# Stepwise edits to a minibinder against a STAS domain-containing protein

The target was a STAS domain-containing protein from a Calditrichota bacterium.

Target sequence: MEFSYHQTGEVVQVKICGEVGQENIPELMKQMRLLLTKDFREVVFDLTEVPGITSAMIGKFLMFYKNTAARGIRMRIKGVNKGIYGYFQTLRINELFPVEP

Starting binder sequence: SAEEDKLLYEADDALDEEDPDSDELFDAMDKLRKLMASDDLFYKHAGIVFMQNAIDKAPSKEDAEEYLKEIKENEKKLEEAIAAL

Backbone model:
């Protein structure tokens, strides 16, 4: 898993590359905690280079959404492939925050 | 609510373990069941997603099948709750 961060004004772009296994979740959580120490109003997760997602990873996005929502920070996910998009739609995650191909 | 937040964070922590023992898993599952019964759509979503995460950690095939059944039942309840808005 590769995790990279780029901030332009009040918008943070977070690009994730590769699959997230259980071993990589502590690193993801660390990066999410660091993001929450920064001053921004919107975070966009770019999953263009993520071929698959697990329920564990979706769970971490839900935890992060809860923290950003509590701070008035907008969250969205983009670049999901058709399989991932369908999975988010089945779980109705798009009812909480935008998820776009 | 503060109670639902506590349940959520405790279940999250328990499920972060790669190989939780049966008691830890069963305690987490009880918390997820309470979250799935919440009136708040966020906690319902979280409970369902975290129970899917727990399937790979189930101590037996029978437990995994029970989790899948509970997930499907609560996905239906979630759809009903959304439709009622």
């Amino acid at each position: 898993m590769e995790f990279s961060y780029h901030q332009t004004g009040e918008v943070v772009q977070v690009k994730i590359c590769g699959e997230v296994g259980q071993e990589n979740i502590p690193e993801l959580m660390k990066q999410m905690r660091l993001l929450l120490t920064k001053d921004f109003r919107e975070v966009v997760f770019d999953l263009t280079e993520v071929p698959g997602i697990t329920s564990a990873m979706i769970g971490k996005f839900l935890m992060f959404y809860k923290n950003t929502a509590a701070r008035g920070i907008r969250m969205r996910i983009k670049g999901v492939n058709k399989g991932i998009y369908g999975y988010f739609q089945t779980l109705r995650i798009n009812e909480l925050f935008p998820v776009e191909p | 609510s503060a109670e639902e937040d506590k349940l959520l964070y405790e279940a999250d922590d328990a499920l972060d373990e790669e190989d939780p023992d049966s008691d830890e898993l069963f305690d987490a599952m009880d918390k997820l069941r309470k979250l799935m019964a919440s009136d708040d759509l966020f906690y319902k979503h979280a409970g369902i997603v975290f129970m899917q995460n727990a399937i790979d950690k189930a101590p037996s095939k029978e437990d995994a099948e029970e989790y899948l059944k509970e997930i499907k039942e609560n996905e239906k309840k979630l759809e009903e709750a959304i439709a009622a808005l």

All structures and binding effects described here were predicted by computation, not measured.

## 1. Asp5Leu

The first edit to the starting design, the initial baseline, was Asp5Leu in helix 1, where the aspartate formed a salt bridge with target Lys66. Predicted binding was weaker, and the edit was dropped. Leucine lay against Lys66 but could not pair with its charge, and binder Tyr43 lost its hydrogen bond to the same lysine. Nonpolar contact seemed a poor exchange for these polar interactions.

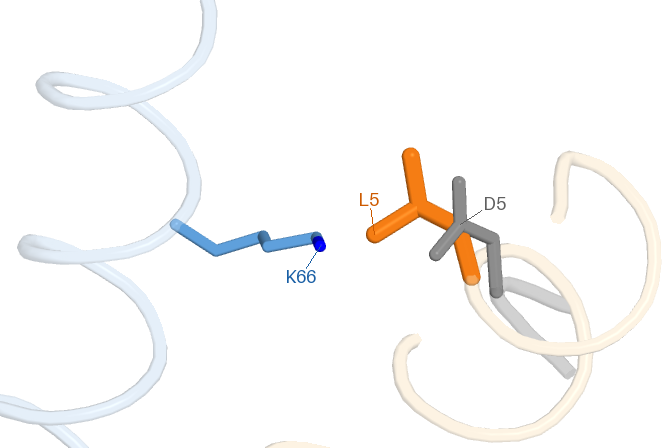
Asp5Leu beside target Lys66, with the old side chain in gray, the new one in orange and the target residue in blue. Throughout, dashed lines are the polar contacts of just the one model drawn; the text goes by what most predictions agree on, which may be fewer bonds.

## 2. Ile55Leu and Pro59Lys

Ile55Leu and Pro59Lys changed two helix 3 residues that had no persistent contact with the target. The pair strengthened predicted binding and entered the baseline. Neither new residue engaged the target, so the contacts did not explain the gain. Replacing proline may have favored the helix, but that edit was not tested alone.

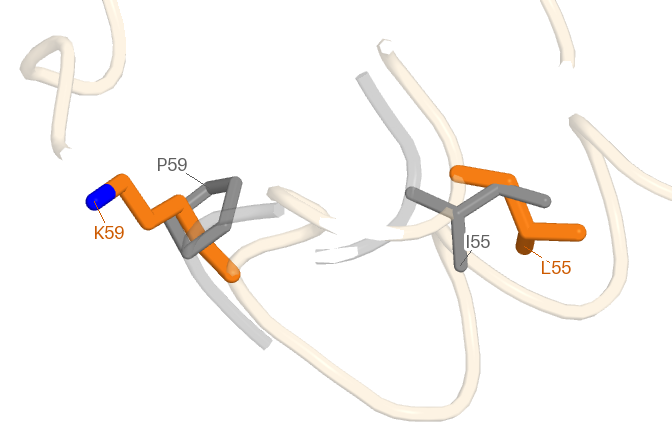
Ile55Leu and Pro59Lys, with no target residue near enough to be drawn.

## 3. Phe42Leu and Phe50His

Phe42Leu and Phe50His replaced two aromatic residues of helix 3. Phe42 had rested against target Leu62, Tyr65, Lys66 and Leu96, and Phe50 against target Gly59 and Met63. Binding was predicted to be weaker, and the baseline stood. Leu42 reached neither target leucine, while His50 kept only Gly59. Reduced hydrophobic packing was the likely cause, with each edit's share unknown.

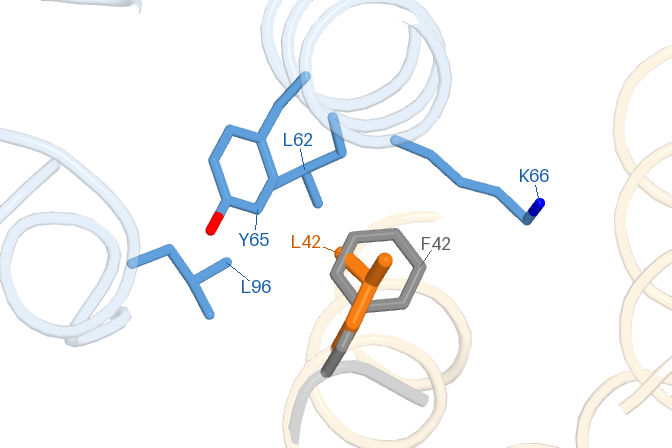
Phe42Leu with target Leu62, Tyr65, Lys66 and Leu96.

## 4. Leu8Ile and Asp12Asn

This step combined Leu8Ile and Asp12Asn in helix 1. Both original residues touched target Met63; Leu8 also met target Lys66, and Asp12 formed a salt bridge with target Lys60. Predicted binding was far weaker, and neither edit was kept. The binder could not be placed reliably on the target, leaving no contacts to interpret. Loss of the charge pair was one plausible cause, and the lower helix propensity of isoleucine another.

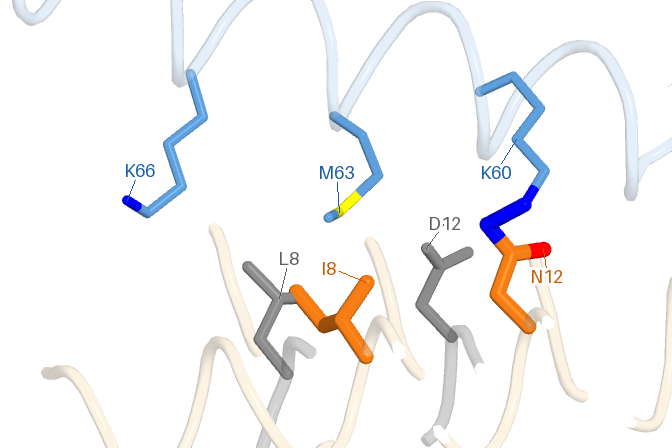
Leu8Ile and Asp12Asn with target Lys60, Met63 and Lys66.

## 5. Asp12Leu

Asp12Leu alone replaced the aspartate that paired with target Lys60 and touched target Met63. The variant was discarded with far weaker predicted binding. Again, no dependable model of the complex emerged. Such a large effect from a single edit suggested that the carboxylate facing Lys60 helped to anchor helix 1.

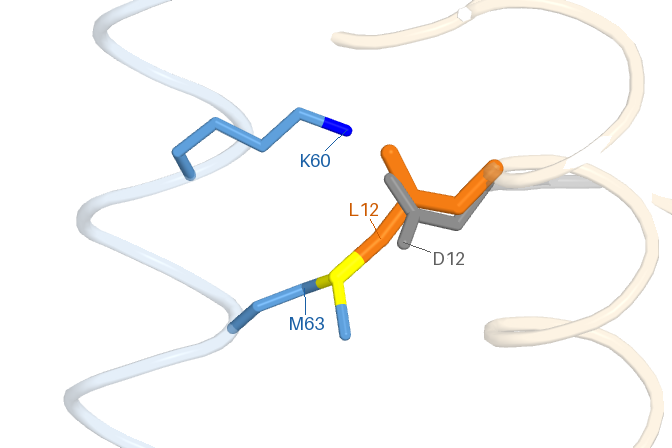
Asp12Leu with target Lys60 and Met63.

## 6. Phe50Trp

Phe50Trp enlarged the helix 3 ring that covered target Gly59 and Met63. Predicted binding weakened, so phenylalanine stayed. Tryptophan retained both contacts and added target Leu62, so no lost contact accounted for the result. The space over the glycine may have suited the smaller ring better.

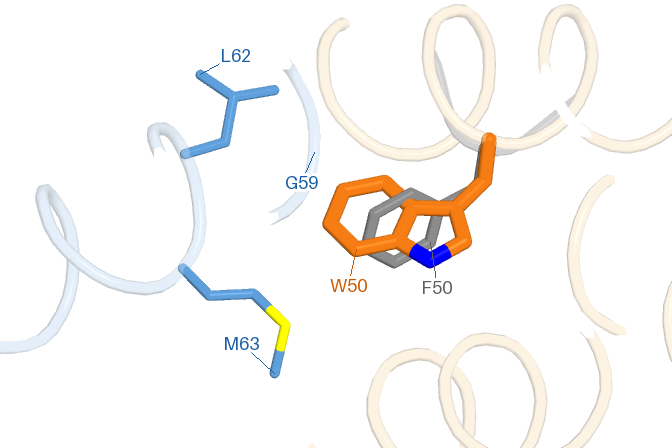
Phe50Trp with target Gly59, Leu62 and Met63.

## 7. Tyr43Trp

Tyr43Trp replaced a helix 3 tyrosine that was hydrogen-bonded to target Lys66. The edit gave weaker predicted binding and was set aside. Tryptophan touched the lysine without bonding to it, probably because it lacked the hydroxyl that can accept a hydrogen bond. Binder Leu8, Glu18 and Ile82 also lost contact with target Lys66, Gln22 and Glu95, respectively.

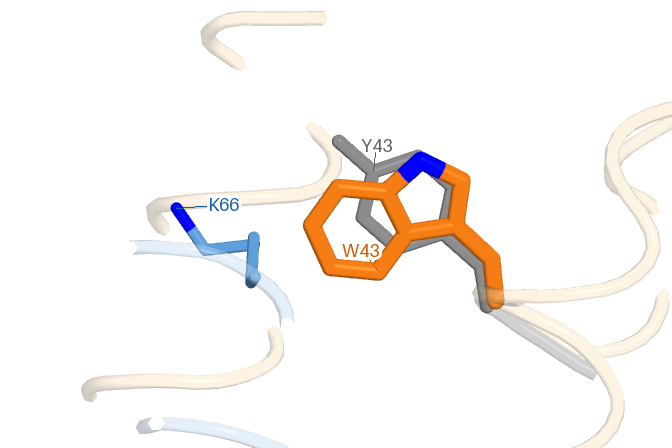
Tyr43Trp with target Lys66.

## 8. His45Trp

His45Trp altered a helix 3 residue that hydrogen-bonded to the backbone of target Arg92 and lay against that residue and target Leu96. Relative to the baseline, predicted binding was weaker, and the edit was rejected. Tryptophan bonded to the backbone of target Leu91 instead, kept the packing and also touched target Glu95. These contacts gave no clear explanation, although a bulky, neutral ring may have been ill suited to this partly charged patch.

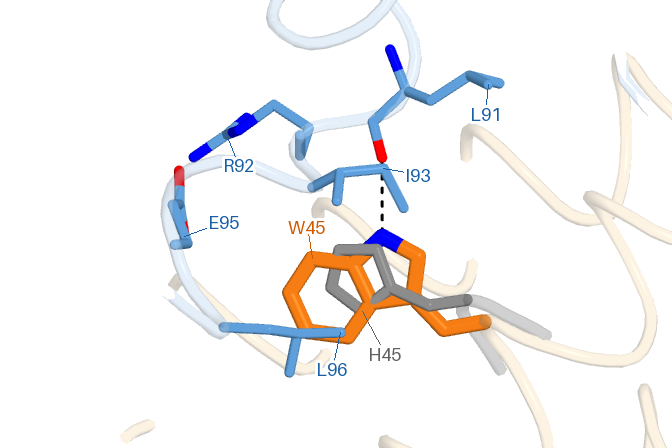
His45Trp with target Leu91, Arg92, Ile93, Glu95 and Leu96.

## 9. Phe50Gln

Phe50Gln put a flexible, polar side chain in place of the ring over target Gly59 and Met63. Weaker predicted binding left the baseline unchanged. Glutamine made no lasting contact with the target, which suggested that this nonpolar surface needed a hydrophobic partner.

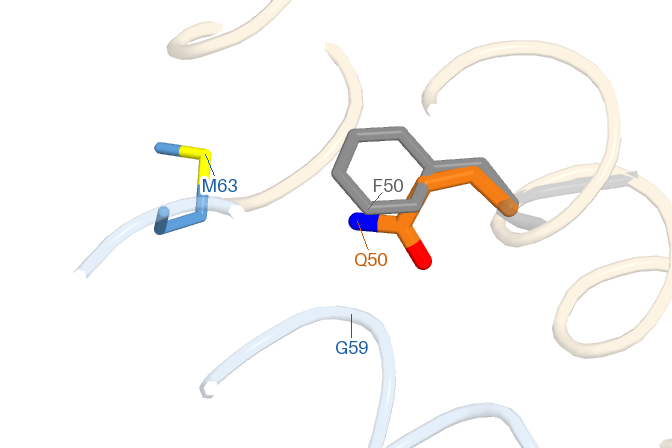
Phe50Gln with target Gly59 and Met63.

## 10. Tyr9Phe and Leu15Ile

Tyr9Phe and Leu15Ile were made together in helix 1, where Tyr9 leaned on target Met63 and Leu15 only grazed target Gln22. The variant was predicted to bind more weakly and was not retained. Phe9 still met Met63, whereas Ile15 had no stable partner. Binder Tyr43 and Asn53 gained contacts, but binder Leu8, Asp12 and Glu18 lost packing against target Lys66, Met63 and Gln22, respectively. Helix 1 may have shifted, though neither edit could be singled out.

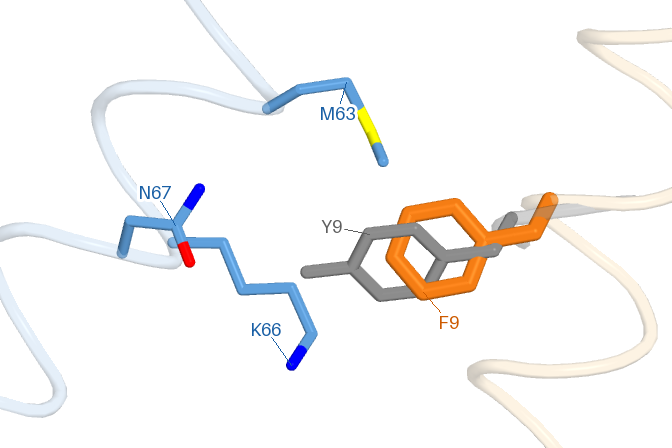
Tyr9Phe with target Met63, Lys66 and Asn67.

## 11. Asp12Arg and Phe42Leu

Asp12Arg reversed the charge that paired with target Lys60, and Phe42Leu shrank the side chain lying among target Leu62, Tyr65, Lys66 and Leu96. Predicted binding became far weaker, and both edits were dropped. The bound arrangement was too uncertain to read. Repulsion between arginine and Lys60 would fit the earlier results at position 12, and poorer packing at position 42 may have added to the loss.

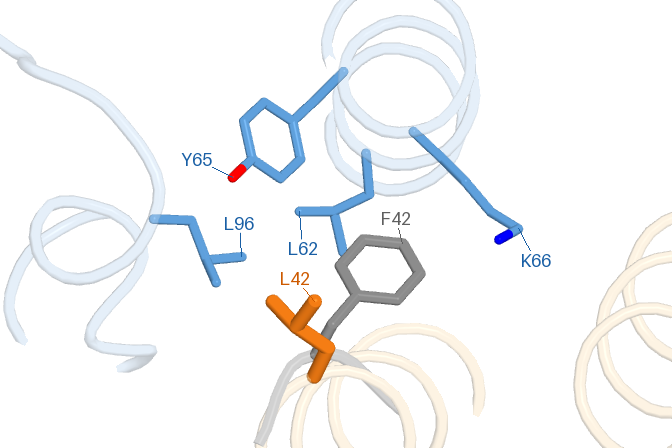
Phe42Leu with target Leu62, Tyr65, Lys66 and Leu96, shown with the variant superimposed on the earlier design's pose.

## 12. His45Arg and Gln52Glu

His45Arg and Gln52Glu introduced charges into helix 3. His45 had bonded to the backbone of target Arg92 and touched target Leu96, while Gln52 had only brushed target Ser55 and Leu91. Predicted binding was far stronger, and the variant became the baseline.

Arg45 formed a salt bridge with target Glu95, hydrogen-bonded to the target backbone at Leu91 and Arg92, and lay along target Arg92, Ile93 and Leu96. Glu52 rested against target Tyr87 and hydrogen-bonded to it. Nearby, binder Ile48 gained contact with Leu91. Arginine probably suited its site because its long stem could pack while its tip offered a full positive charge, which tryptophan had lacked. Glutamate, in turn, is a good acceptor for a tyrosine hydroxyl. The two contributions were not separated.

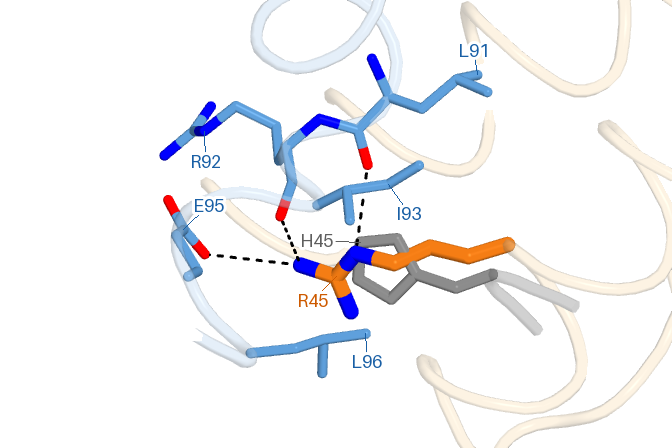
His45Arg with target Leu91, Arg92, Ile93, Glu95 and Leu96.

## 13. Asp5Leu and Asn53His

Asp5Leu was paired with Asn53His. Asp5 formed a salt bridge with target Lys66, and Asn53, in helix 3, made a backbone hydrogen bond to target Ser55 and touched target Ala56. Together the edits weakened predicted binding, and neither was carried forward. Leu5 scarcely reached Lys66, and His53 lay against Ser55 and Ala56 without the hydrogen bond. Because Asp5Leu had been unfavorable alone, the effect of the histidine remained unclear.

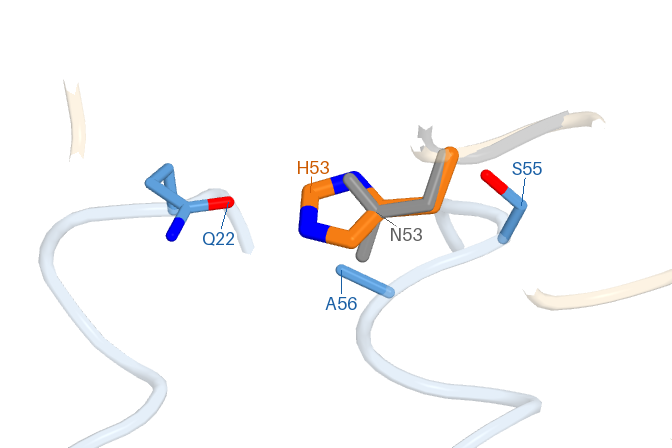
Asn53His with target Gln22, Ser55 and Ala56.

## 14. Asp12Asn and Asn53His

Asp12Asn neutralized the partner of target Lys60, while Asn53His again changed the residue beside target Ser55 and Ala56. The result was far weaker predicted binding, and the baseline held. Asn12 made a hydrogen bond to Lys60 in place of the salt bridge. His53 preserved the asparagine's contacts, but binder Asp16, Glu18 and Lys57 lost interactions with target Gln22. The missing charge was the likelier cause, since every variant lacking Asp12 had suffered a large predicted loss.

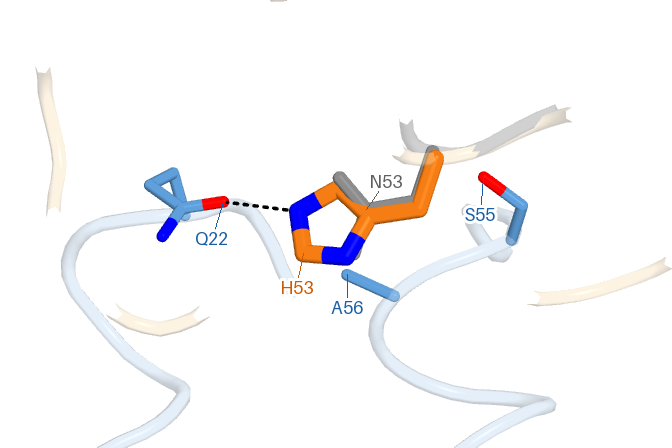
Asn53His beside target Gln22, Ser55 and Ala56.

## 15. Ser60Ala

Ser60Ala removed a hydroxyl from a helix 3 position with no consistent target contact. Binding was predicted to be stronger, and the edit joined the baseline. Alanine did not engage the target either. Binder Phe50, Asn53 and Ile82 gained packing against target Gly59, Ser55 and Leu91, respectively, while some contacts with target Gln22 and the hydrogen bond from binder Arg45 to Leu91 disappeared. These mixed changes did not settle the cause, but alanine's preference for helices may have steadied the binder.

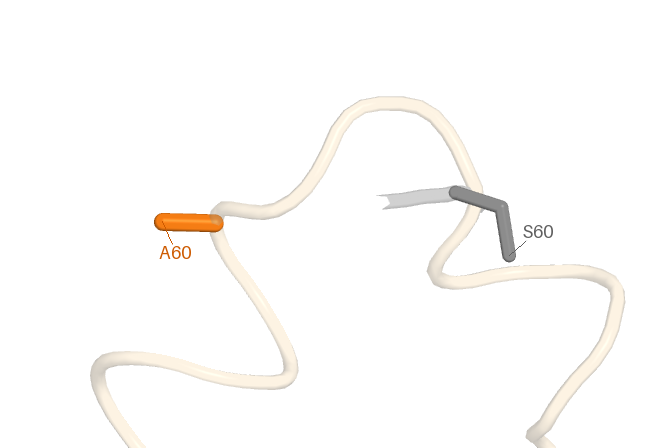
Ser60Ala, with the old binder superimposed on the new pose and no target residue near enough to be drawn.

## 16. Asn53Met

Asn53Met replaced the residue that touched target Ser55 and Ala56 and made a backbone hydrogen bond to the serine. Predicted binding came out weaker, so asparagine remained. Methionine kept only Ala56. Binder Arg45 regained its bond to the backbone of target Leu91, but binder Ile48 lost contact with that leucine, and binder Lys57 lost its hydrogen bond to target Gln22. A compact, polar side chain appeared to fit this position better.

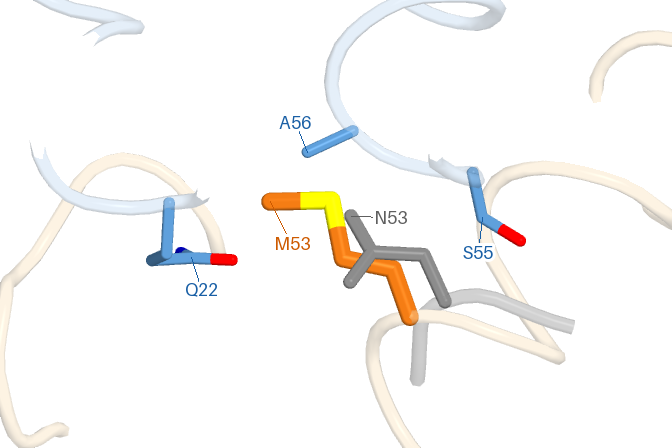
Asn53Met with target Gln22, Ser55 and Ala56.

## The final design and the target's preferences

The best design came from step 15 and carried His45Arg, Gln52Glu, Ile55Leu, Pro59Lys and Ser60Ala. Its predicted binding was far stronger than that of the starting design, and its interface was modelled with confidence.

Final binder sequence: SAEEDKLLYEADDALDEEDPDSDELFDAMDKLRKLMASDDLFYKRAGIVFMENALDKAKAKEDAEEYLKEIKENEKKLEEAIAAL

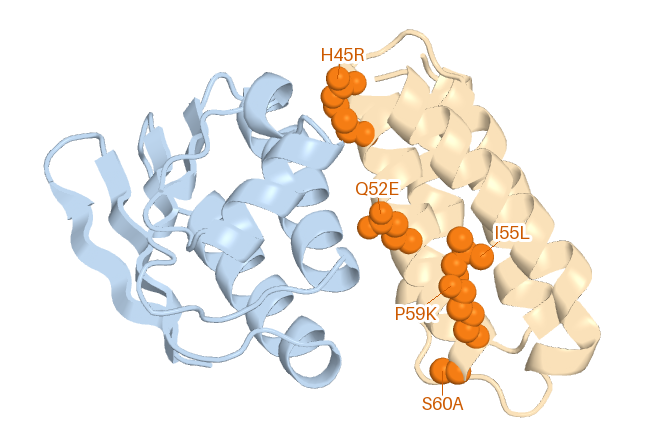
The whole final complex, with the target in pale blue, the binder in pale orange and the side chains that differ from the start as orange spheres.

On binder helix 1, the predictions favored acidic side chains facing the target's lysines: Asp12 above all, joined by Asp16 at target Lys60, and Asp5 at target Lys66. Between them, binder Leu8 and Tyr9 covered target Met63.

On helix 3, they favored phenylalanine at positions 42 and 50, over the target surface formed by Gly59, Leu62, Met63, Tyr65 and Leu96, along with tyrosine at 43 and asparagine at 53. The largest predicted gain came from binder Arg45 and Glu52 together, facing target Glu95 and Tyr87. Helix-compatible edits without direct target contact, at 55 and 59 jointly and at 60, also helped.

The predictions disfavored removing the charge at binder position 5 or 12, making position 50 polar, and placing tryptophan at 43, 45 or 50, even where the larger ring touched more of the target.